Engineer: This site asks a binder to cover a greasy helix while also satisfying the polar backbone of nearby strands. The target is the L-rhamnose-binding lectin ELEL-1-like from Branchiostoma, possibly one domain of it.

Target sequence: MKTFVVLAFVLAAFFAPSEQLNIVTCEHRTMVLTCGAEEEMVVVAANYGRTSSSPCGGPIQNLRCYAGNSLRIVRNDCNGKSACRVTASNAVFGDPCVGTFKYLEVSYYCRRPL

Starting minibinder, 92 residues: MSGLLSFSKEDVILAAILFVLTLQVVKLQAKKEMREFKERRKRFEKAYGKELGEDLSDTFDQQERQLKERLKRRVRRQYIINSIKFAIVAAA

Structure prediction before any mutation:
Amino acid sequence: MKTFVVLAFVLAAFFAPSEQLNIVTCEHRTMVLTCGAEEEMVVVAANYGRTSSSPCGGPIQNLRCYAGNSLRIVRNDCNGKSACRVTASNAVFGDPCVGTFKYLEVSYYCRRPL
Amino acid sequence: MSGLLSFSKEDVILAAILFVLTLQVVKLQAKKEMREFKERRKRFEKAYGKELGEDLSDTFDQQERQLKERLKRRVRRQYIINSIKFAIVAAA
């Protein structure tokens, strides 16, 4: 009885879900991502372009703007690291939509390596 | 006369103590995680801000807000779990 009560409370206290962060950085700025010193990043999604009118101001001519290389570039720079930086620029990603002010959007989580 | 699940008075007292202790541990861990993030932020803003010549406050403000919300949800979730467990033990 007492062992069951202790085990039930102890086990529940150790199971916390890992949650993703979603960070947006406007064109011409640098995205800096961090995890704890003993954690590493796992990039789940990334896009340099524009899929919504609400982030960052500037001209908007295209709301279906995707740089197809976004995930690969961000993963190469960030996966497995506890910190990374990625410049949100055409020089890094190419220009997927001329005339539209773009942003870099990255979803990632932090995990402890095995 | 015979219960399927019966918990003694000592079991209820133990559950109340564990409720408080496990919740306090989660709260202290959340405070530590936020403090460590703020220390990390200070180092990176100084180092990268100087190197890049740009203000990094927006990207770190986003991370801090999302961390704060995540930590609040973690504490709330633990409180709810502890409340359900205590109610089960106390009702029996």

Analyst: The structures and binding effects are computed rather than measured, so they may be mistaken.

Engineer: Would the S6N variant outcompete the starting design for the target?

Analyst: Plausibly not; they are predicted to be evenly matched. Neither serine nor asparagine at this binder loop position makes a lasting target contact. The starting design remains the current lead.

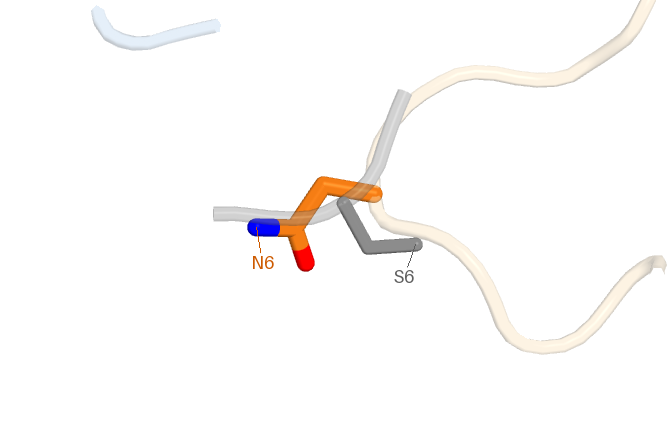
S6N, with the old side chain gray and the new orange; target residues, blue in close-ups, are too distant to appear. Here and below, any dashes link polar atoms that lie close in one sampled model; the description keeps to bonds found in a majority of the models.

Engineer: If I introduce T59S and K85I, does predicted binding go down?

Analyst: No, it goes up, and both carry forward. In the binder's second helix, Ser59 keeps threonine's hydrogen bond to the target's Val32 backbone and now also nestles against that residue. Ile85 trades lysine's bond to the target's Ala8 backbone for nonpolar contact there, still touching Phe9. Neither mutation can take the credit alone.

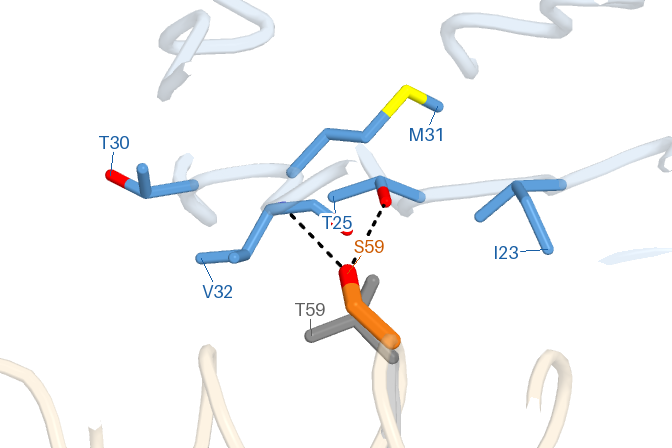
T59S beside target Ile23, Thr25, Thr30, Met31 and Val32.

Engineer: Does D55K strengthen or weaken the complex?

Analyst: It weakens the modelled complex, so aspartate stays. The binder's Asp55, in the second helix, forms a salt bridge with target Arg29 and bonds to the Thr30 backbone. Lysine only grazes them, and its positive charge probably repels the arginine.

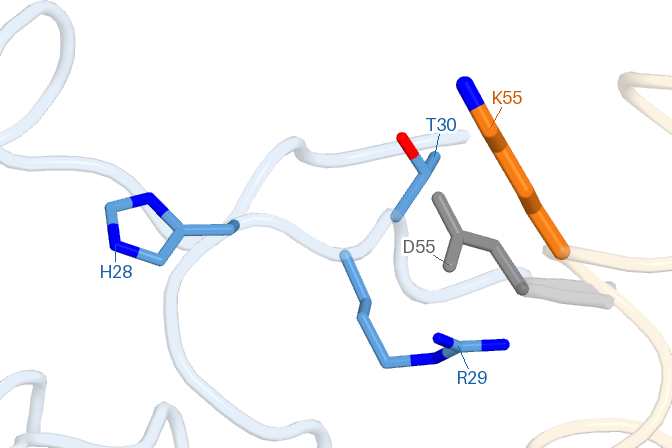
D55K near target His28, Arg29 and Thr30.

Engineer: Does the S59G variant bind more tightly than the current lead?

Analyst: No, about as tightly in the prediction, so serine stays. Glycine loses the contacts with target Val32, while binder Glu51 gains a salt bridge to target Arg85. The serine's hydrogen bond seems dispensable, or compensated.

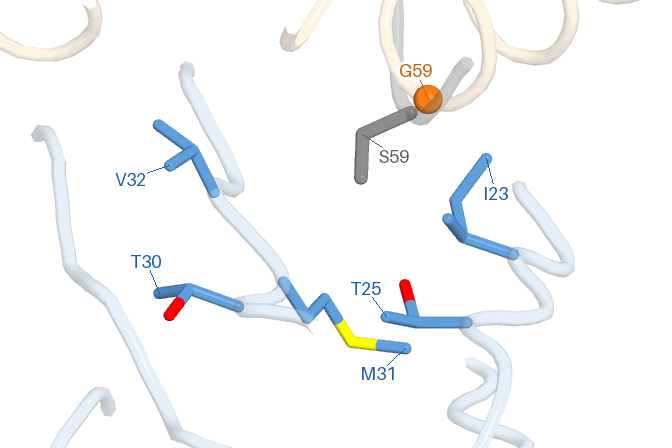
S59G with target Thr30, Met31 and Val32.

Engineer: Would L52F outcompete the current lead?

Analyst: No, it is expected to lose. At this position in the binder's first helix, both side chains rest against target Thr30 and Arg85. The contacts don't explain the loss, though a rigid ring may fit less well.

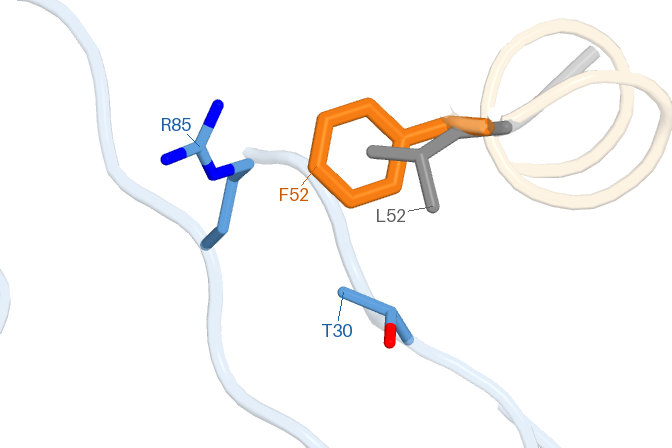
L52F beside target Thr30 and Arg85.

Engineer: So if I introduce D58F, does binding go down?

Analyst: No, predicted binding goes up, and Phe58 joins the current lead. Both old and new side chains, on the binder's second helix, merely brush target Val24, so direct contacts offer little explanation. Elsewhere, binder Phe44 meets target Thr34 and binder Glu51 pairs with target Arg85, while some other packing is lost.

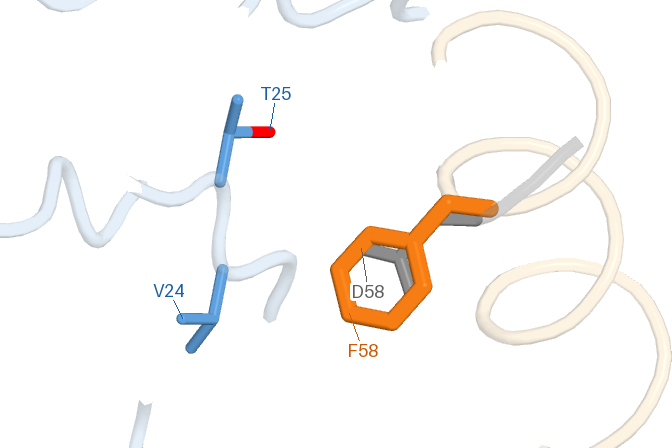
D58F near target Val24 and Thr25.

Engineer: Does S59F strengthen or weaken the complex?

Analyst: It is predicted to weaken it greatly. Serine sits against the target's Val32 backbone, where a ring probably has no room. The variant cannot be placed reliably, so its contacts are unknown.

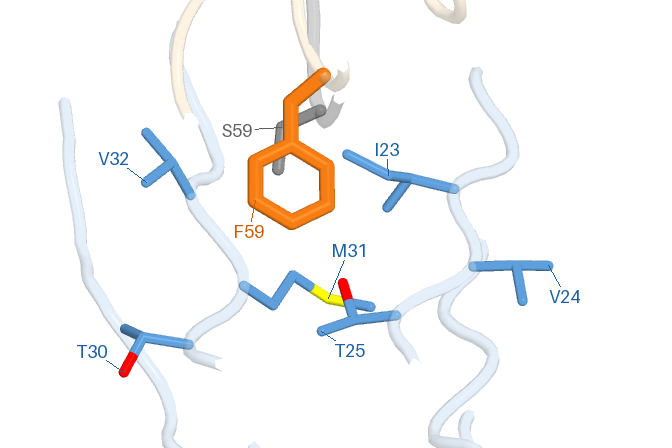
S59F among target Ile23, Thr25, Met31 and Val32.

Engineer: Does D11K bind more tightly than the current lead?

Analyst: No, computed binding is about equal, and aspartate stays. In the binder's first helix, Asp11 only skims target Met1, Lys2 and Val5, and lysine finds no steady partner. Charge seems to matter little at this fringe.

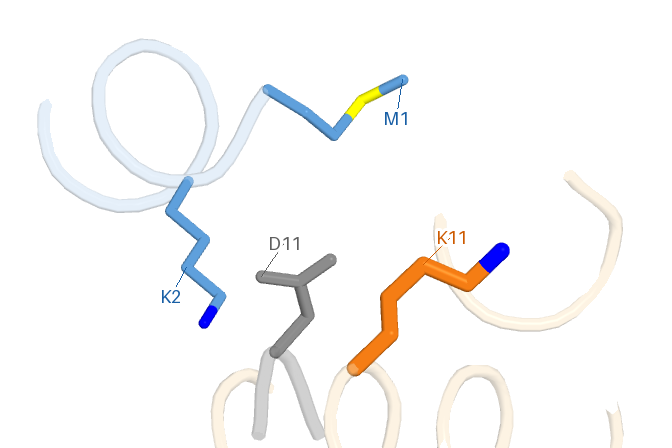
D11K near target Met1 and Lys2.

Engineer: Would R70H outcompete the current lead?

Analyst: Yes, the prediction is that it would, and it carries forward. On the binder's second helix, histidine keeps arginine's contact with target Glu19 and adds a hydrogen bond to the Gln20 backbone. The salt bridge to Glu19 also passes from binder Arg73 to Arg74. The bond, the ring's fit or that rearrangement might help.

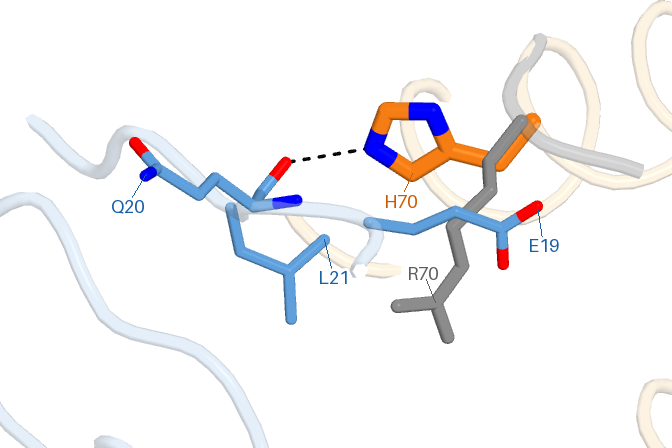
R70H beside target Glu19, Gln20 and Leu21.

Engineer: With I85W, does binding go down?

Analyst: No, it is expected to hold steady, so isoleucine stays. Tryptophan keeps the contacts with target Ala8 and Phe9 and reaches Phe4, but binder Phe19 loses touch with target Phe9. Extra bulk apparently brings no net benefit.

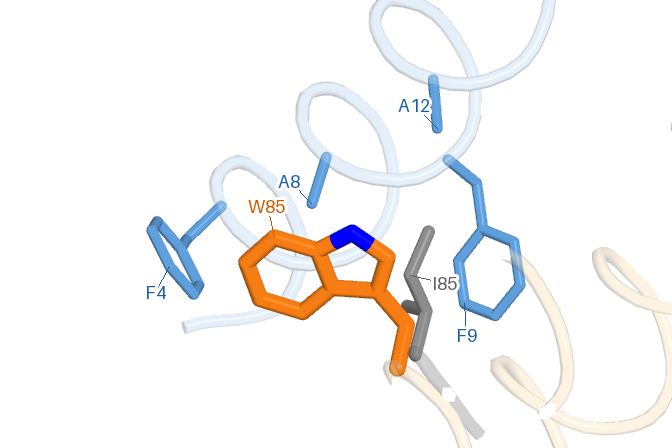
I85W with target Phe4, Ala8, Phe9 and Ala12.

Engineer: Do S59A and Q63W together strengthen or weaken the complex?

Analyst: They weaken it severely in the prediction, leaving no trustworthy arrangement. In the current lead, Ser59 and its helical neighbour Gln63 both bond to the target's Val32 backbone, and Gln63 also bonds to target Thr34 and Tyr108. Since glycine is tolerated at 59, I suspect tryptophan disrupts that network, but neither mutation is isolated.

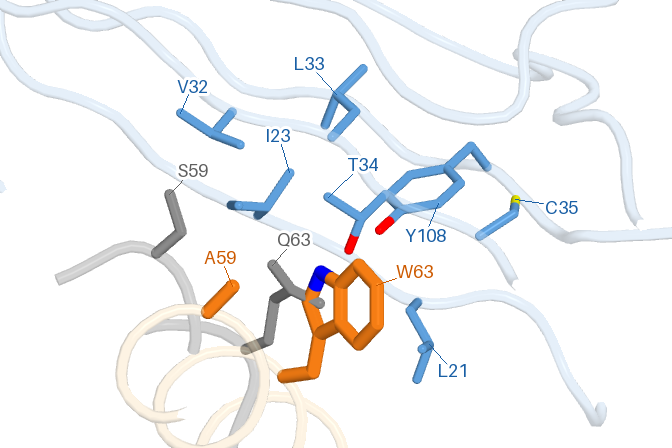
Q63W and S59A near target Ile23, Val32, Thr34 and Tyr108.

Engineer: Does a variant with F7Q and H70F bind more tightly than the current lead?

Analyst: No, about as tightly as modelled, so neither is kept. The binder's loop loses Phe7's contacts with target Met1, Phe4 and Val5. Phe70 gives up histidine's hydrogen bond but lies against target Glu19, Gln20 and Leu21. The mutations could both be neutral, or could cancel.

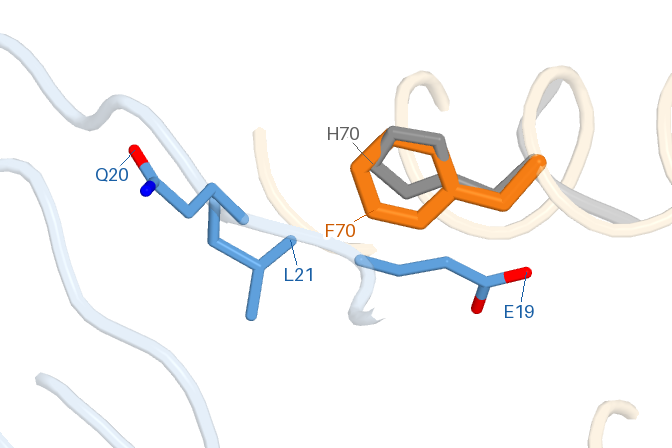
H70F beside target Glu19, Gln20 and Leu21.

Engineer: Would R40Y outcompete the current lead?

Analyst: No, it is predicted to lose. From the binder's first helix, Arg40 hydrogen-bonds to target Thr34 and the Cys35 backbone. Tyrosine only leans on Thr34, so the missing bonds are a likely cause.

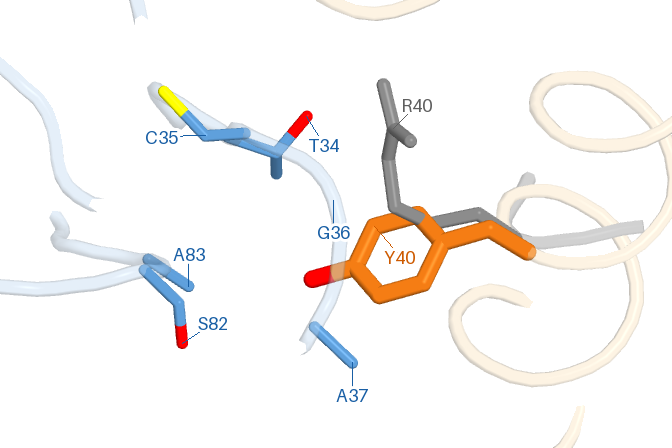
R40Y near target Thr34, Cys35 and Gly36.

Engineer: And if I introduce L52R, does binding go down?

Analyst: Yes, predicted binding drops sharply. Leucine's contacts with target Thr30 and Arg85 vanish, as does the salt bridge from binder Glu51 to Arg85. A positive charge probably sits badly beside that target arginine.

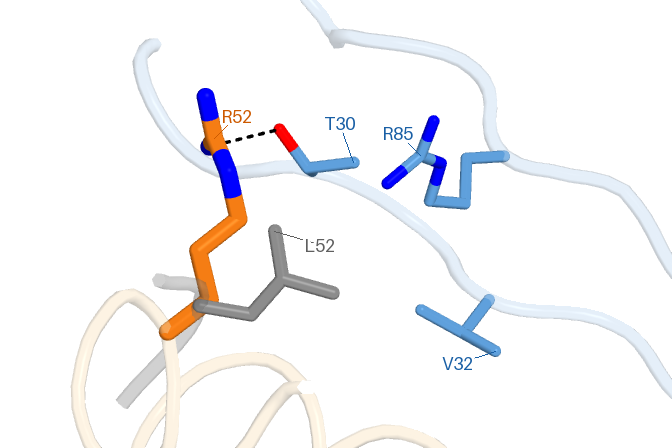
L52R with target Thr30, Val32 and Arg85.

Engineer: Does L18A strengthen or weaken the complex?

Analyst: Neither, by the prediction, and leucine stays. In the binder's first helix, Leu18 covers target Val5, Val6 and Phe9, whereas alanine reaches only Phe9. Binder Leu14 shifts from target Val5 to Val6, perhaps compensating in part.

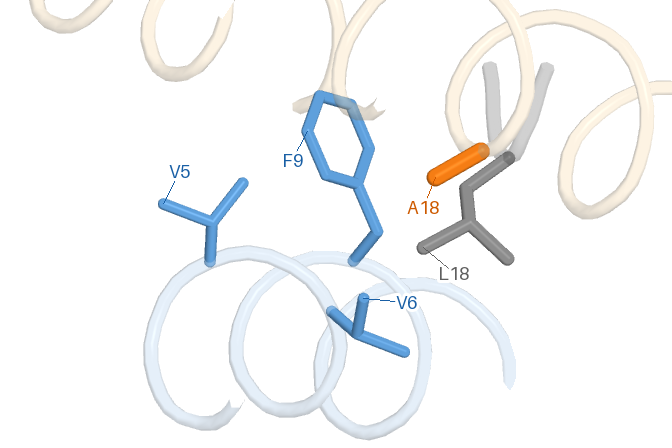
L18A facing target Val5, Val6 and Phe9.

Engineer: Does S59N bind more tightly than the current lead?

Analyst: No, it is expected to bind less tightly. Asparagine keeps serine's contacts with target Val32, adds bonds to Thr25 and the Thr30 backbone, and touches Met31. However, binder Asp55 loses its packing against target Thr30. With glycine tolerated and phenylalanine strongly disfavored, small size seems to matter more here than extra bonds.

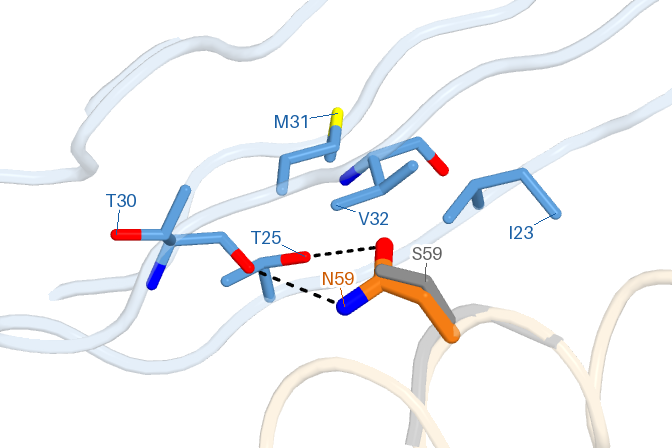
S59N among target Thr25, Thr30, Met31 and Val32.

Engineer: Which design comes out best overall?

Analyst: The one carrying D58F, T59S, R70H and K85I. It is predicted to bind far better than the start, with a confidently modelled interface.

Final sequence: MSGLLSFSKEDVILAAILFVLTLQVVKLQAKKEMREFKERRKRFEKAYGKELGEDLSFSFDQQERQLKEHLKRRVRRQYIINSIIFAIVAAA

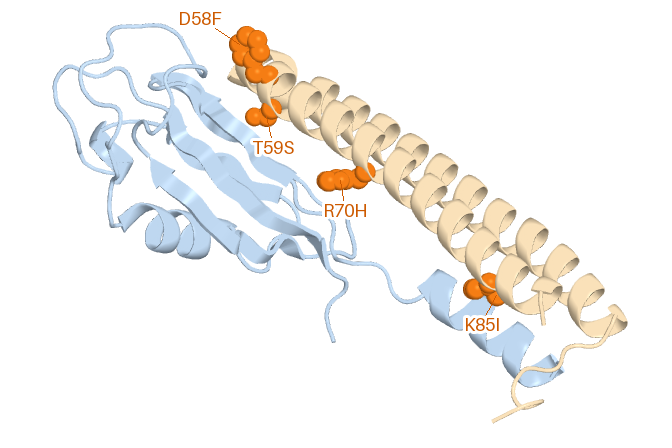
The final complex, with the target pale blue, the binder pale orange and the changed side chains as orange spheres.

Engineer: What does this target want from a binder?

Analyst: Along the target's strands, the predictions favor a small residue at binder position 59, aspartate at 55 opposite target Arg29, leucine at 52 beside target Arg85, and arginine at 40 reaching target Thr34 and Cys35. The binder's Gln63 and its hydrogen bonds look worth preserving too. They also favor histidine over arginine at 70 and, for unclear reasons, phenylalanine over aspartate at 58.

Against the target's greasy helix, isoleucine or tryptophan serves at binder position 85, and 18 tolerates trimming. The predictions disfavor positive charge at 52 or 55, phenylalanine at 52, tyrosine at 40, and bulk at 59 or, less certainly, 63.